User: My target is a BamD-like domain-containing outer membrane lipoprotein from Nitrospira, possibly just one domain of it.

Target: MKTARLVLCALCITVLFGCSDKAKELLETAAFEESQSNFPHALEIYQELARTYPESREGEIARARIADLKSRQ

Starting nanobody: ELQLVESGGGLVQAGGSLTVSCAASGFLFSNAFLGWSRQAPGKERELVAYIIIGDITFYEDTVKGRFTISRDNAKNTLYLQMNSLKPEDTAMYYCARKVGPRSPFDYWGQGTQVTVSG

Folding the sequences together gives this model.
Amino acid sequence: MKTARLVLCALCITVLFGCSDKAKELLETAAFEESQSNFPHALEIYQELARTYPESREGEIARARIADLKSRQ
Amino acid sequence: ELQLVESGGGLVQAGGSLTVSCAASGFLFSNAFLGWSRQAPGKERELVAYIIIGDITFYEDTVKGRFTISRDNAKNTLYLQMNSLKPEDTAMYYCARKVGPRSPFDYWGQGTQVTVSG
Repeated sequence: MKTARLVLCALCITVLFGCSDKAKELLETAAFEESQSNFPHALEIYQELARTYPESREGEIARARIADLKSRQ
Repeated sequence: ELQLVESGGGLVQAGGSLTVSCAASGFLFSNAFLGWSRQAPGKERELVAYIIIGDITFYEDTVKGRFTISRDNAKNTLYLQMNSLKPEDTAMYYCARKVGPRSPFDYWGQGTQVTVSG
């Protein structure tokens, strides 16, 4: 059903487009915090991003950043 | 004084490749969010690619897989490599900067013209 798919896509589109936009926003914010040497806050945001959007490109990047930041102890 | 100077535009045949460059000064280049926008005649300027801290890149859907944004922090230079060019890519290309995730992109250069024939 176009309407049912559109309504689900409106939720998933707002979530998917919102997920894409929100995931990008989280990634940009975490990267900014990292650039300011606010490592605990950057890590927190990367972890939220990876948990909330695990299958997104942004989530994949976040997991890589988390691993790197943790490896520096 | 902030400066963004685009160069490298030109005429290219469809299917061809071209790299445009943006020389930047007057700000901390490595921490900036940098992007490329384009404006075709009679159209609004549209952001086509941007790069953020950590060299994380984003692309508008119509250029994904064909365009590559990159930068050289040692040279304070932003690049846009454009492959598989189409007549629809004809536009004035502008580089831009914003200071953080909630700021708008700002444009200071005159742009560089890319014209794709065929």

Where does the binder sit?

Expert: On a helical surface that includes target Lys24, Leu27, Glu28, Ala31, Phe32, Ser35, Arg57 and Ile61. Binder Tyr50 hydrogen-bonds to target Glu28, and binder Lys98 forms a salt bridge with it. Numbering is sequential along each chain, with no antibody scheme. All structures and binding effects here are computed, not observed.

User: What does p.Asn31Val/p.Thr57Tyr do to the binder?

Expert: Asn31 in CDR1 rests against target Ser35, and Thr57 in CDR2 makes a backbone hydrogen bond to target Arg57. The candidate is predicted to bind more weakly, so the starting design remains the incumbent. No reliable pose emerges, and neither mutation can be blamed alone.

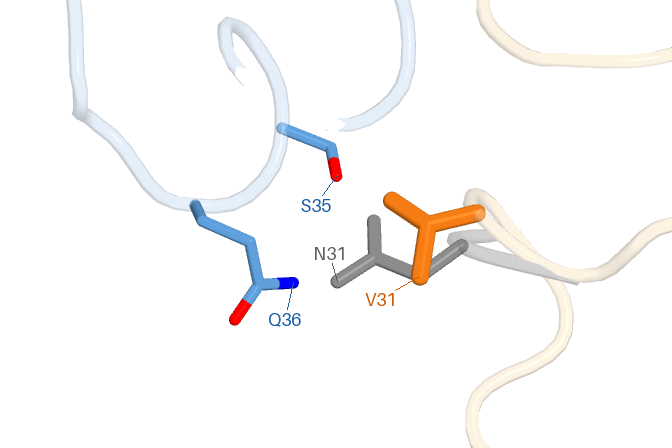
p.Asn31Val is overlaid on the earlier pose near target Ser35 and Gln36, with the old side chain gray, the new one orange and target residues blue. Throughout, dashed lines are the polar contacts of just the one model drawn; the text counts only contacts that most of the models share.

User: And p.Ile53Pro?

Expert: Ile53 in CDR2 contacts target Ala31 and Ser35. The predicted gain is large, and this becomes the incumbent. Proline touches the same residues, so the benefit may come from its ring restraining the loop in a suitable shape.

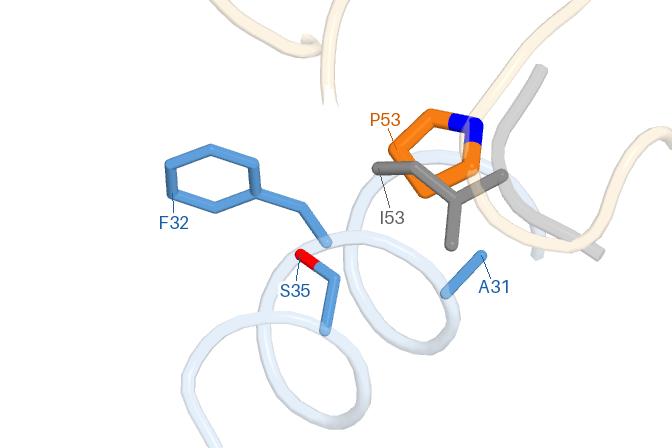
p.Ile53Pro appears beside target Ala31, Phe32 and Ser35.

User: What about p.Thr57Tyr/p.Phe58Ile?

Expert: Thr57 has its backbone bond to target Arg57, and neighboring Phe58 lies against target Lys24. A large predicted loss follows. Tyr57 makes no steady contact, while Ile58 only grazes target Lys24, Leu27 and Ile61. Losing both the bond and the aromatic packing probably loosens this edge.

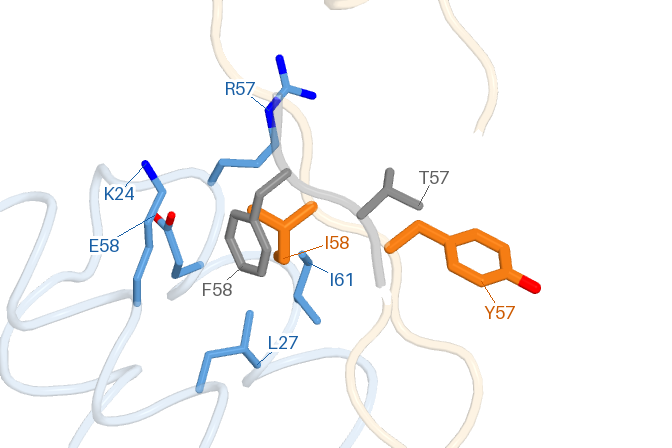
p.Thr57Tyr/p.Phe58Ile is shown with target Lys24, Leu27, Arg57 and Ile61.

User: How does p.Leu28Thr/p.Pro53Ile/p.Lys98Arg/p.Arg102Gly fare?

Expert: Binder Leu28 has no steady contact, and Pro53 meets target Ala31 and Ser35. In CDR3, Lys98 pairs with target Glu28, and Arg102 brushes target Glu25 and Thr29. Predicted binding is much weaker. Ile53 and Arg98 keep their positions' contacts, while Thr28 and Gly102 hold none. Removing the proline is the likeliest cause, since that reverses the earlier gain.

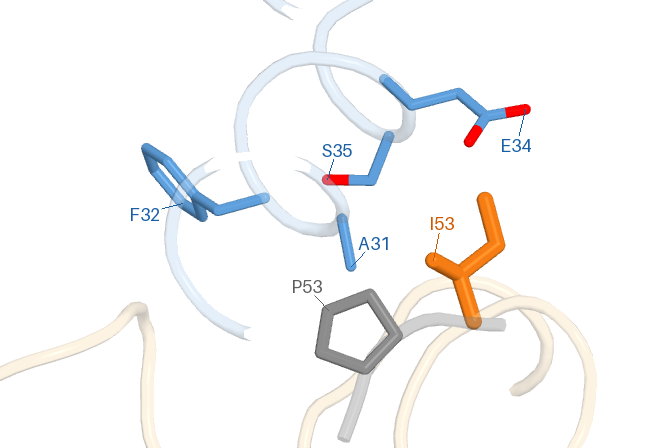
p.Pro53Ile is drawn near target Ala31 and Ser35.

User: What happens with p.Phe33Leu/p.Ile52Thr/p.Phe58Ile/p.Lys98Leu?

Expert: Phe33 contacts target Glu28 and Phe32, Ile52 target Leu27 and Glu28, and Phe58 target Lys24; Lys98 supplies the salt bridge. This is a large predicted loss, with no dependable pose. Leucine cannot pair with a carboxylate, and the other mutations shrink packing side chains, so several causes are plausible.

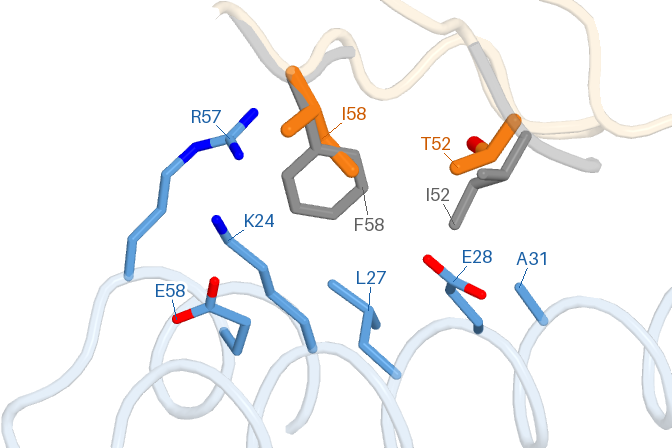
p.Ile52Thr/p.Phe58Ile is overlaid on the earlier pose near target Lys24, Leu27 and Glu28.

User: And p.Ile52Leu/p.Thr57Val/p.Phe58Tyr/p.Arg102Glu?

Expert: Ile52 touches target Leu27 and Glu28, Thr57 bonds to target Arg57, Phe58 meets target Lys24, and Arg102 skims target Glu25 and Thr29. The candidate is predicted to bind far more weakly. The bond at position 57 disappears, and Tyr58 shifts to target Arg57, Glu58 and Ile61. Glu102 gains a backbone hydrogen bond to target Glu28 but sits beside target Glu25, while binder Lys64 approaches target Arg57. These like-charge pairs may outweigh the new contacts.

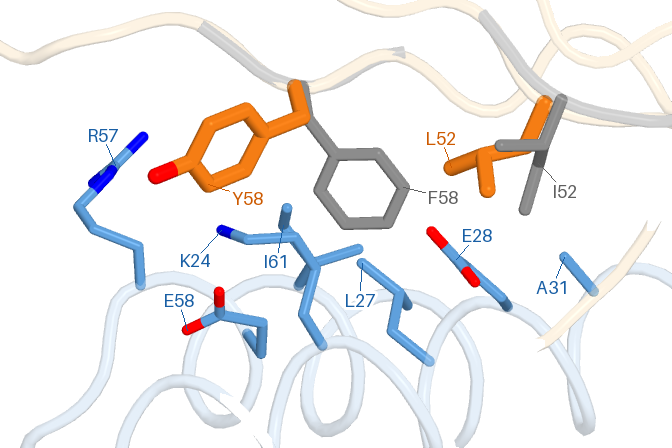
p.Ile52Leu/p.Phe58Tyr appears near target Leu27, Arg57 and Ile61, with the old binder overlaid on the new pose.

User: What of p.Asn31Asp/p.Tyr50Asn/p.Pro101Arg/p.Arg102Lys?

Expert: Asn31 meets target Ser35, Tyr50 bonds to target Glu28, Pro101 nestles against target Glu28, Thr29 and Phe32, and Arg102 grazes target Glu25 and Thr29. The predicted loss is large, and the binder's placement is uncertain. Asn50 may be too short to keep the hydrogen bond, and arginine may fit poorly in proline's place.

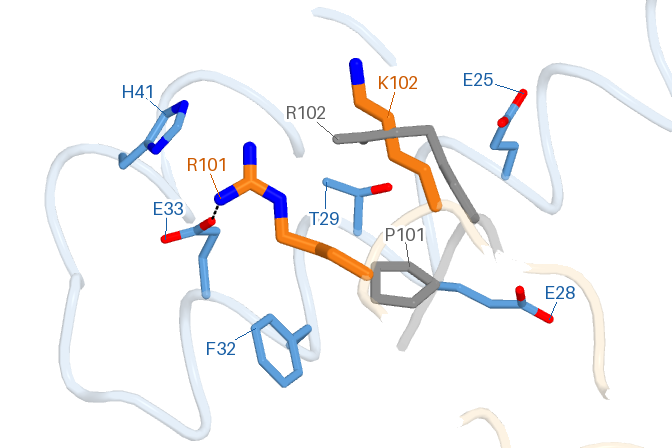
p.Pro101Arg/p.Arg102Lys is shown with target Glu25, Glu28, Thr29 and Phe32.

User: How about p.Asn31Tyr/p.Pro53Ala/p.Thr57Ile/p.Phe58Leu?

Expert: Asn31 and Pro53 share target Ser35, with Pro53 also on target Ala31; Thr57 and Phe58 engage target Arg57 and Lys24, respectively. Much weaker binding is predicted, without a trustworthy pose. Giving up both the proline's restraint and the aromatic ring could unsettle CDR2.

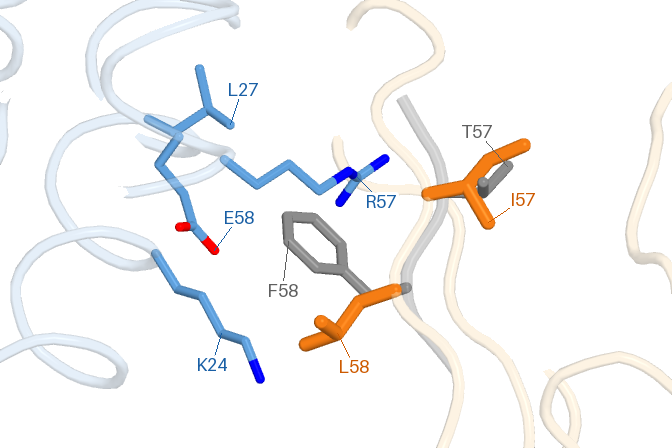
p.Thr57Ile/p.Phe58Leu is overlaid on the earlier pose near target Lys24 and Arg57.

User: And p.Asn31Tyr/p.Phe33Asn/p.Ile52Leu/p.Pro101Met?

Expert: Asn31 touches target Ser35, while Phe33, Ile52 and Pro101 surround target Glu28. The outcome is a large predicted loss, with no settled placement. Binder Phe33 and Pro101 also cover target Phe32, so replacing both may spoil a hydrophobic fit.

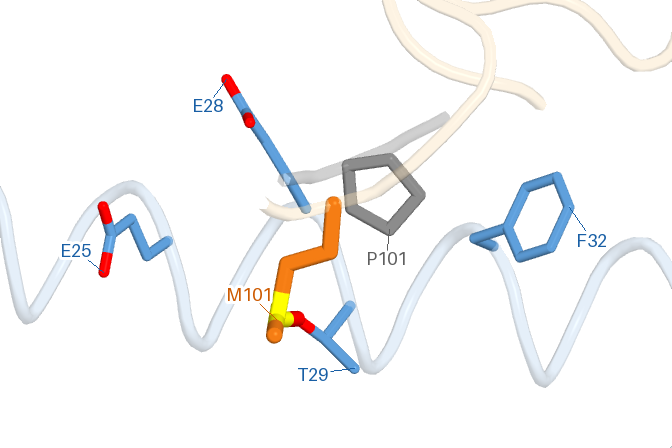
p.Pro101Met is drawn beside target Glu28, Thr29 and Phe32.

User: What does p.Pro53Ile/p.Gly54Lys/p.Phe58Leu/p.Gly100Ser do?

Expert: Pro53 contacts target Ala31 and Ser35, and Phe58 target Lys24; neither glycine has a steady partner. The candidate is predicted to bind much more weakly. Its pose is too uncertain to interpret, though losing Pro53 is again a reasonable suspect.

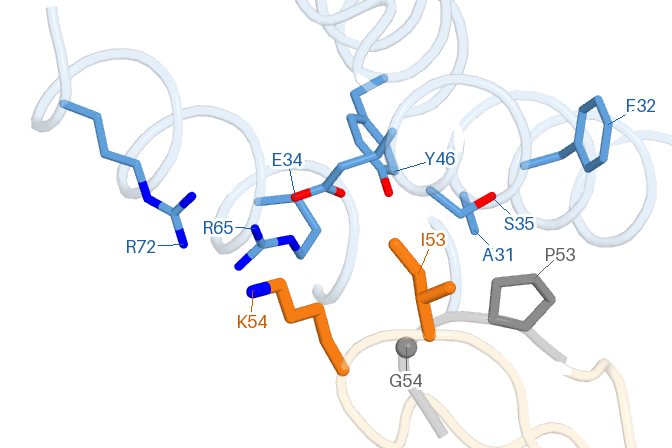
p.Pro53Ile/p.Gly54Lys appears with target Ala31, Glu34, Ser35 and Arg65.

User: And p.Lys98Arg alone?

Expert: Lys98 forms the salt bridge to target Glu28. Predicted binding is essentially unchanged, so the incumbent keeps lysine. Arginine makes the same bridge, suggesting that either positive side chain serves.

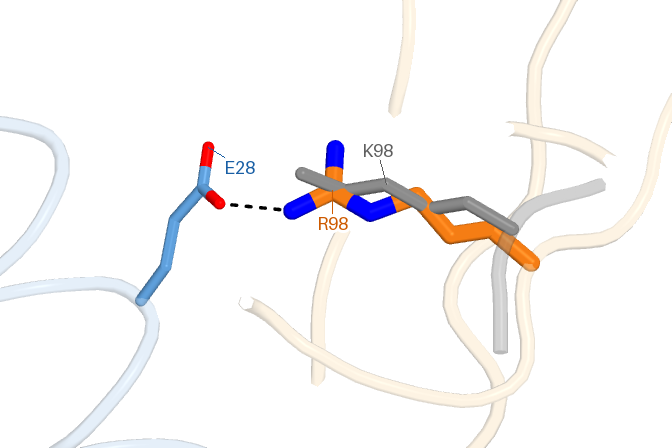
p.Lys98Arg is shown with target Glu28.

User: What about p.Gly54Phe/p.Val99Arg?

Expert: Neither Gly54 in CDR2 nor Val99 in CDR3 steadily touches the target. This candidate is predicted to bind more tightly and becomes the incumbent. Phe54 lies across target Ala31, Glu34 and Ser35, Arg99 brushes target Phe32, and binder Phe58 picks up target Leu27. The ring's added packing probably helps most, although the mutations are not separated here.

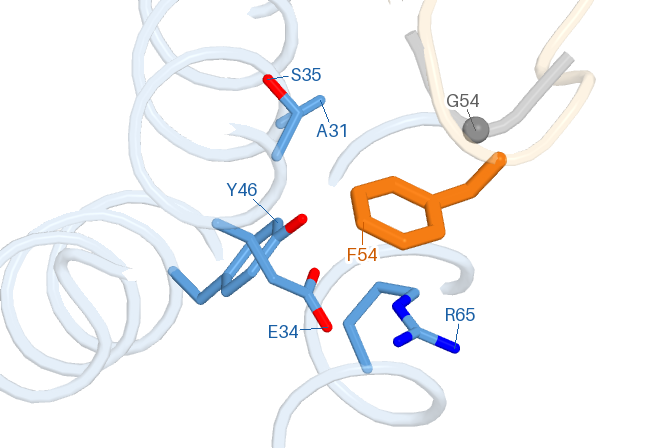
p.Gly54Phe is drawn near target Ala31, Glu34, Ser35 and Arg65.

User: How does p.Asn31Leu/p.Phe33Arg/p.Tyr50Phe/p.Ile56Leu compare?

Expert: Asn31 now hydrogen-bonds to the backbone of target Ser35. Phe33 contacts target Glu28 and Phe32, Tyr50 bonds to that glutamate, and Ile56 meets target Leu27 and Ile61. The prediction is a large loss, with no reliable pose. Leu31 and Phe50 lack side-chain hydrogen-bonding groups, which may contribute, as may losing the ring at position 33.

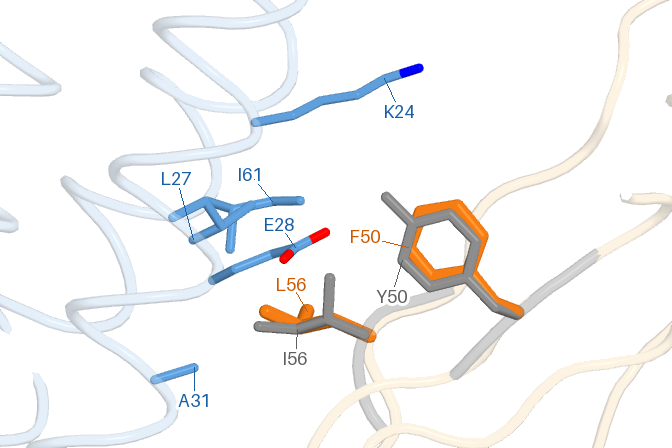
p.Tyr50Phe/p.Ile56Leu is overlaid on the earlier pose near target Leu27, Glu28 and Ile61.

User: And p.Lys98Arg/p.Arg102Gly?

Expert: Lys98 pairs with target Glu28, while Arg102 now sits near the similarly charged target Lys22. Predicted binding stays about level, and the incumbent stands. Arg98 keeps the bridge and Gly102 has no steady contact, so relieving that repulsion seems to matter little here.

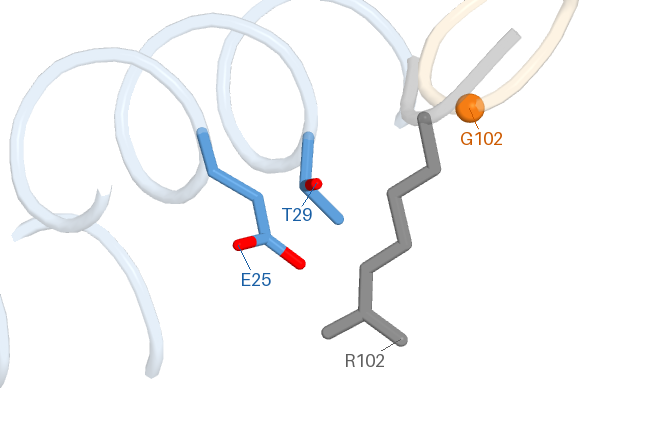
p.Arg102Gly appears near target Glu25 and Thr29.

User: What about p.Lys98Arg/p.Arg102Gly/p.Ser103Ala/p.Phe105Tyr?

Expert: Lys98 and Arg102 sit as just described; Ser103 and Phe105, also in CDR3, have no steady target contact. A predicted gain makes this the incumbent, carrying all four mutations forward. Arg98 still bridges to target Glu28, and the other three have no steady partner, so the contacts do not explain it. Comparison with the previous candidate points to Ala103, Tyr105 or both, perhaps through loop shape.

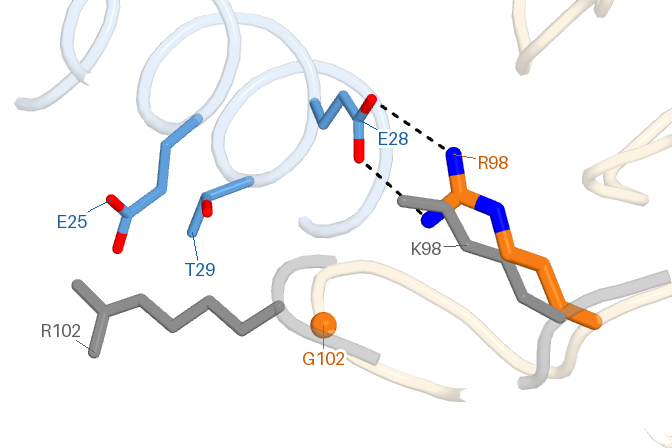
p.Lys98Arg/p.Arg102Gly is shown with target Glu25, Glu28 and Thr29.

User: And p.Leu28Thr/p.Phe54Ala/p.Asp55Asn/p.Ala103Ser?

Expert: Of these, only Phe54 has steady contacts, with target Ala31, Glu34, Ser35 and Arg65. The candidate is predicted to bind more weakly and is not kept. Ala54 merely grazes target Arg65, and the others still lack steady partners. That supports a role for the ring without isolating it.

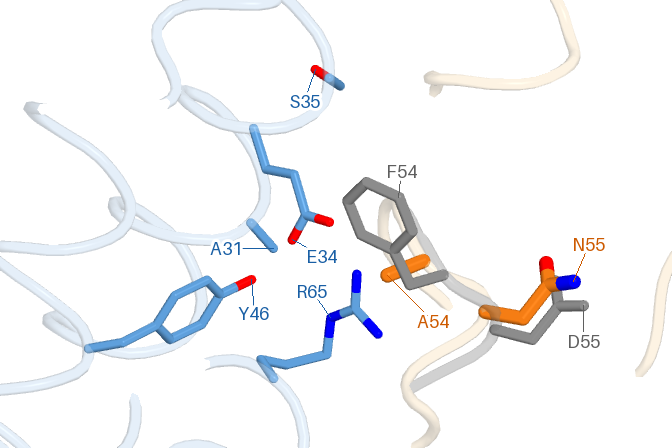
p.Phe54Ala/p.Asp55Asn is drawn near target Ala31, Glu34, Ser35 and Arg65.

User: Which design comes out best?

Expert: The one carrying p.Ile53Pro/p.Gly54Phe/p.Lys98Arg/p.Val99Arg/p.Arg102Gly/p.Ser103Ala/p.Phe105Tyr. It is predicted to bind far more tightly than the start, with a confidently modelled interface.

Its sequence: ELQLVESGGGLVQAGGSLTVSCAASGFLFSNAFLGWSRQAPGKERELVAYIIPFDITFYEDTVKGRFTISRDNAKNTLYLQMNSLKPEDTAMYYCARRRGPGAPYDYWGQGTQVTVSG

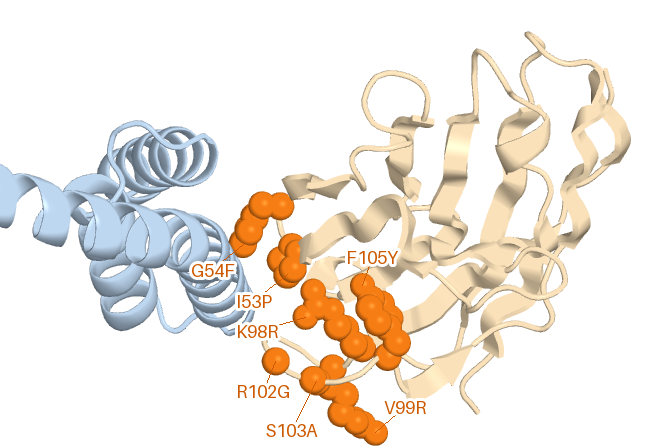
The whole complex shows the target in pale blue and the binder in pale orange, with side chains that differ from the start as orange spheres.

User: So what does this target want from a binder?

Expert: The predictions favor surrounding target Glu28 with a positive side chain at binder position 98, either lysine or arginine, a hydrogen bond from Tyr50, and packing from Phe33, Ile52 and Pro101. Binder Phe33 and Pro101 also cover target Phe32.

Over target Ala31 and Ser35, they favor rigid Pro53, the clearest single improvement, with aromatic Phe54 beside it and small, polar Asn31 nearby. The rest of CDR2 supplies hydrophobic Ile56 against target Leu27 and Ile61, the Thr57 backbone bond to target Arg57, and aromatic Phe58 against target Lys24. CDR3 residues outside the contact surface may help indirectly.

They disfavor replacing Pro53, shrinking the contacting rings, stripping target Glu28 of its partners, and placing an acidic side chain beside target Glu25. Apart from the preference for proline over isoleucine, these warnings come from combined mutations, so each position's share remains uncertain.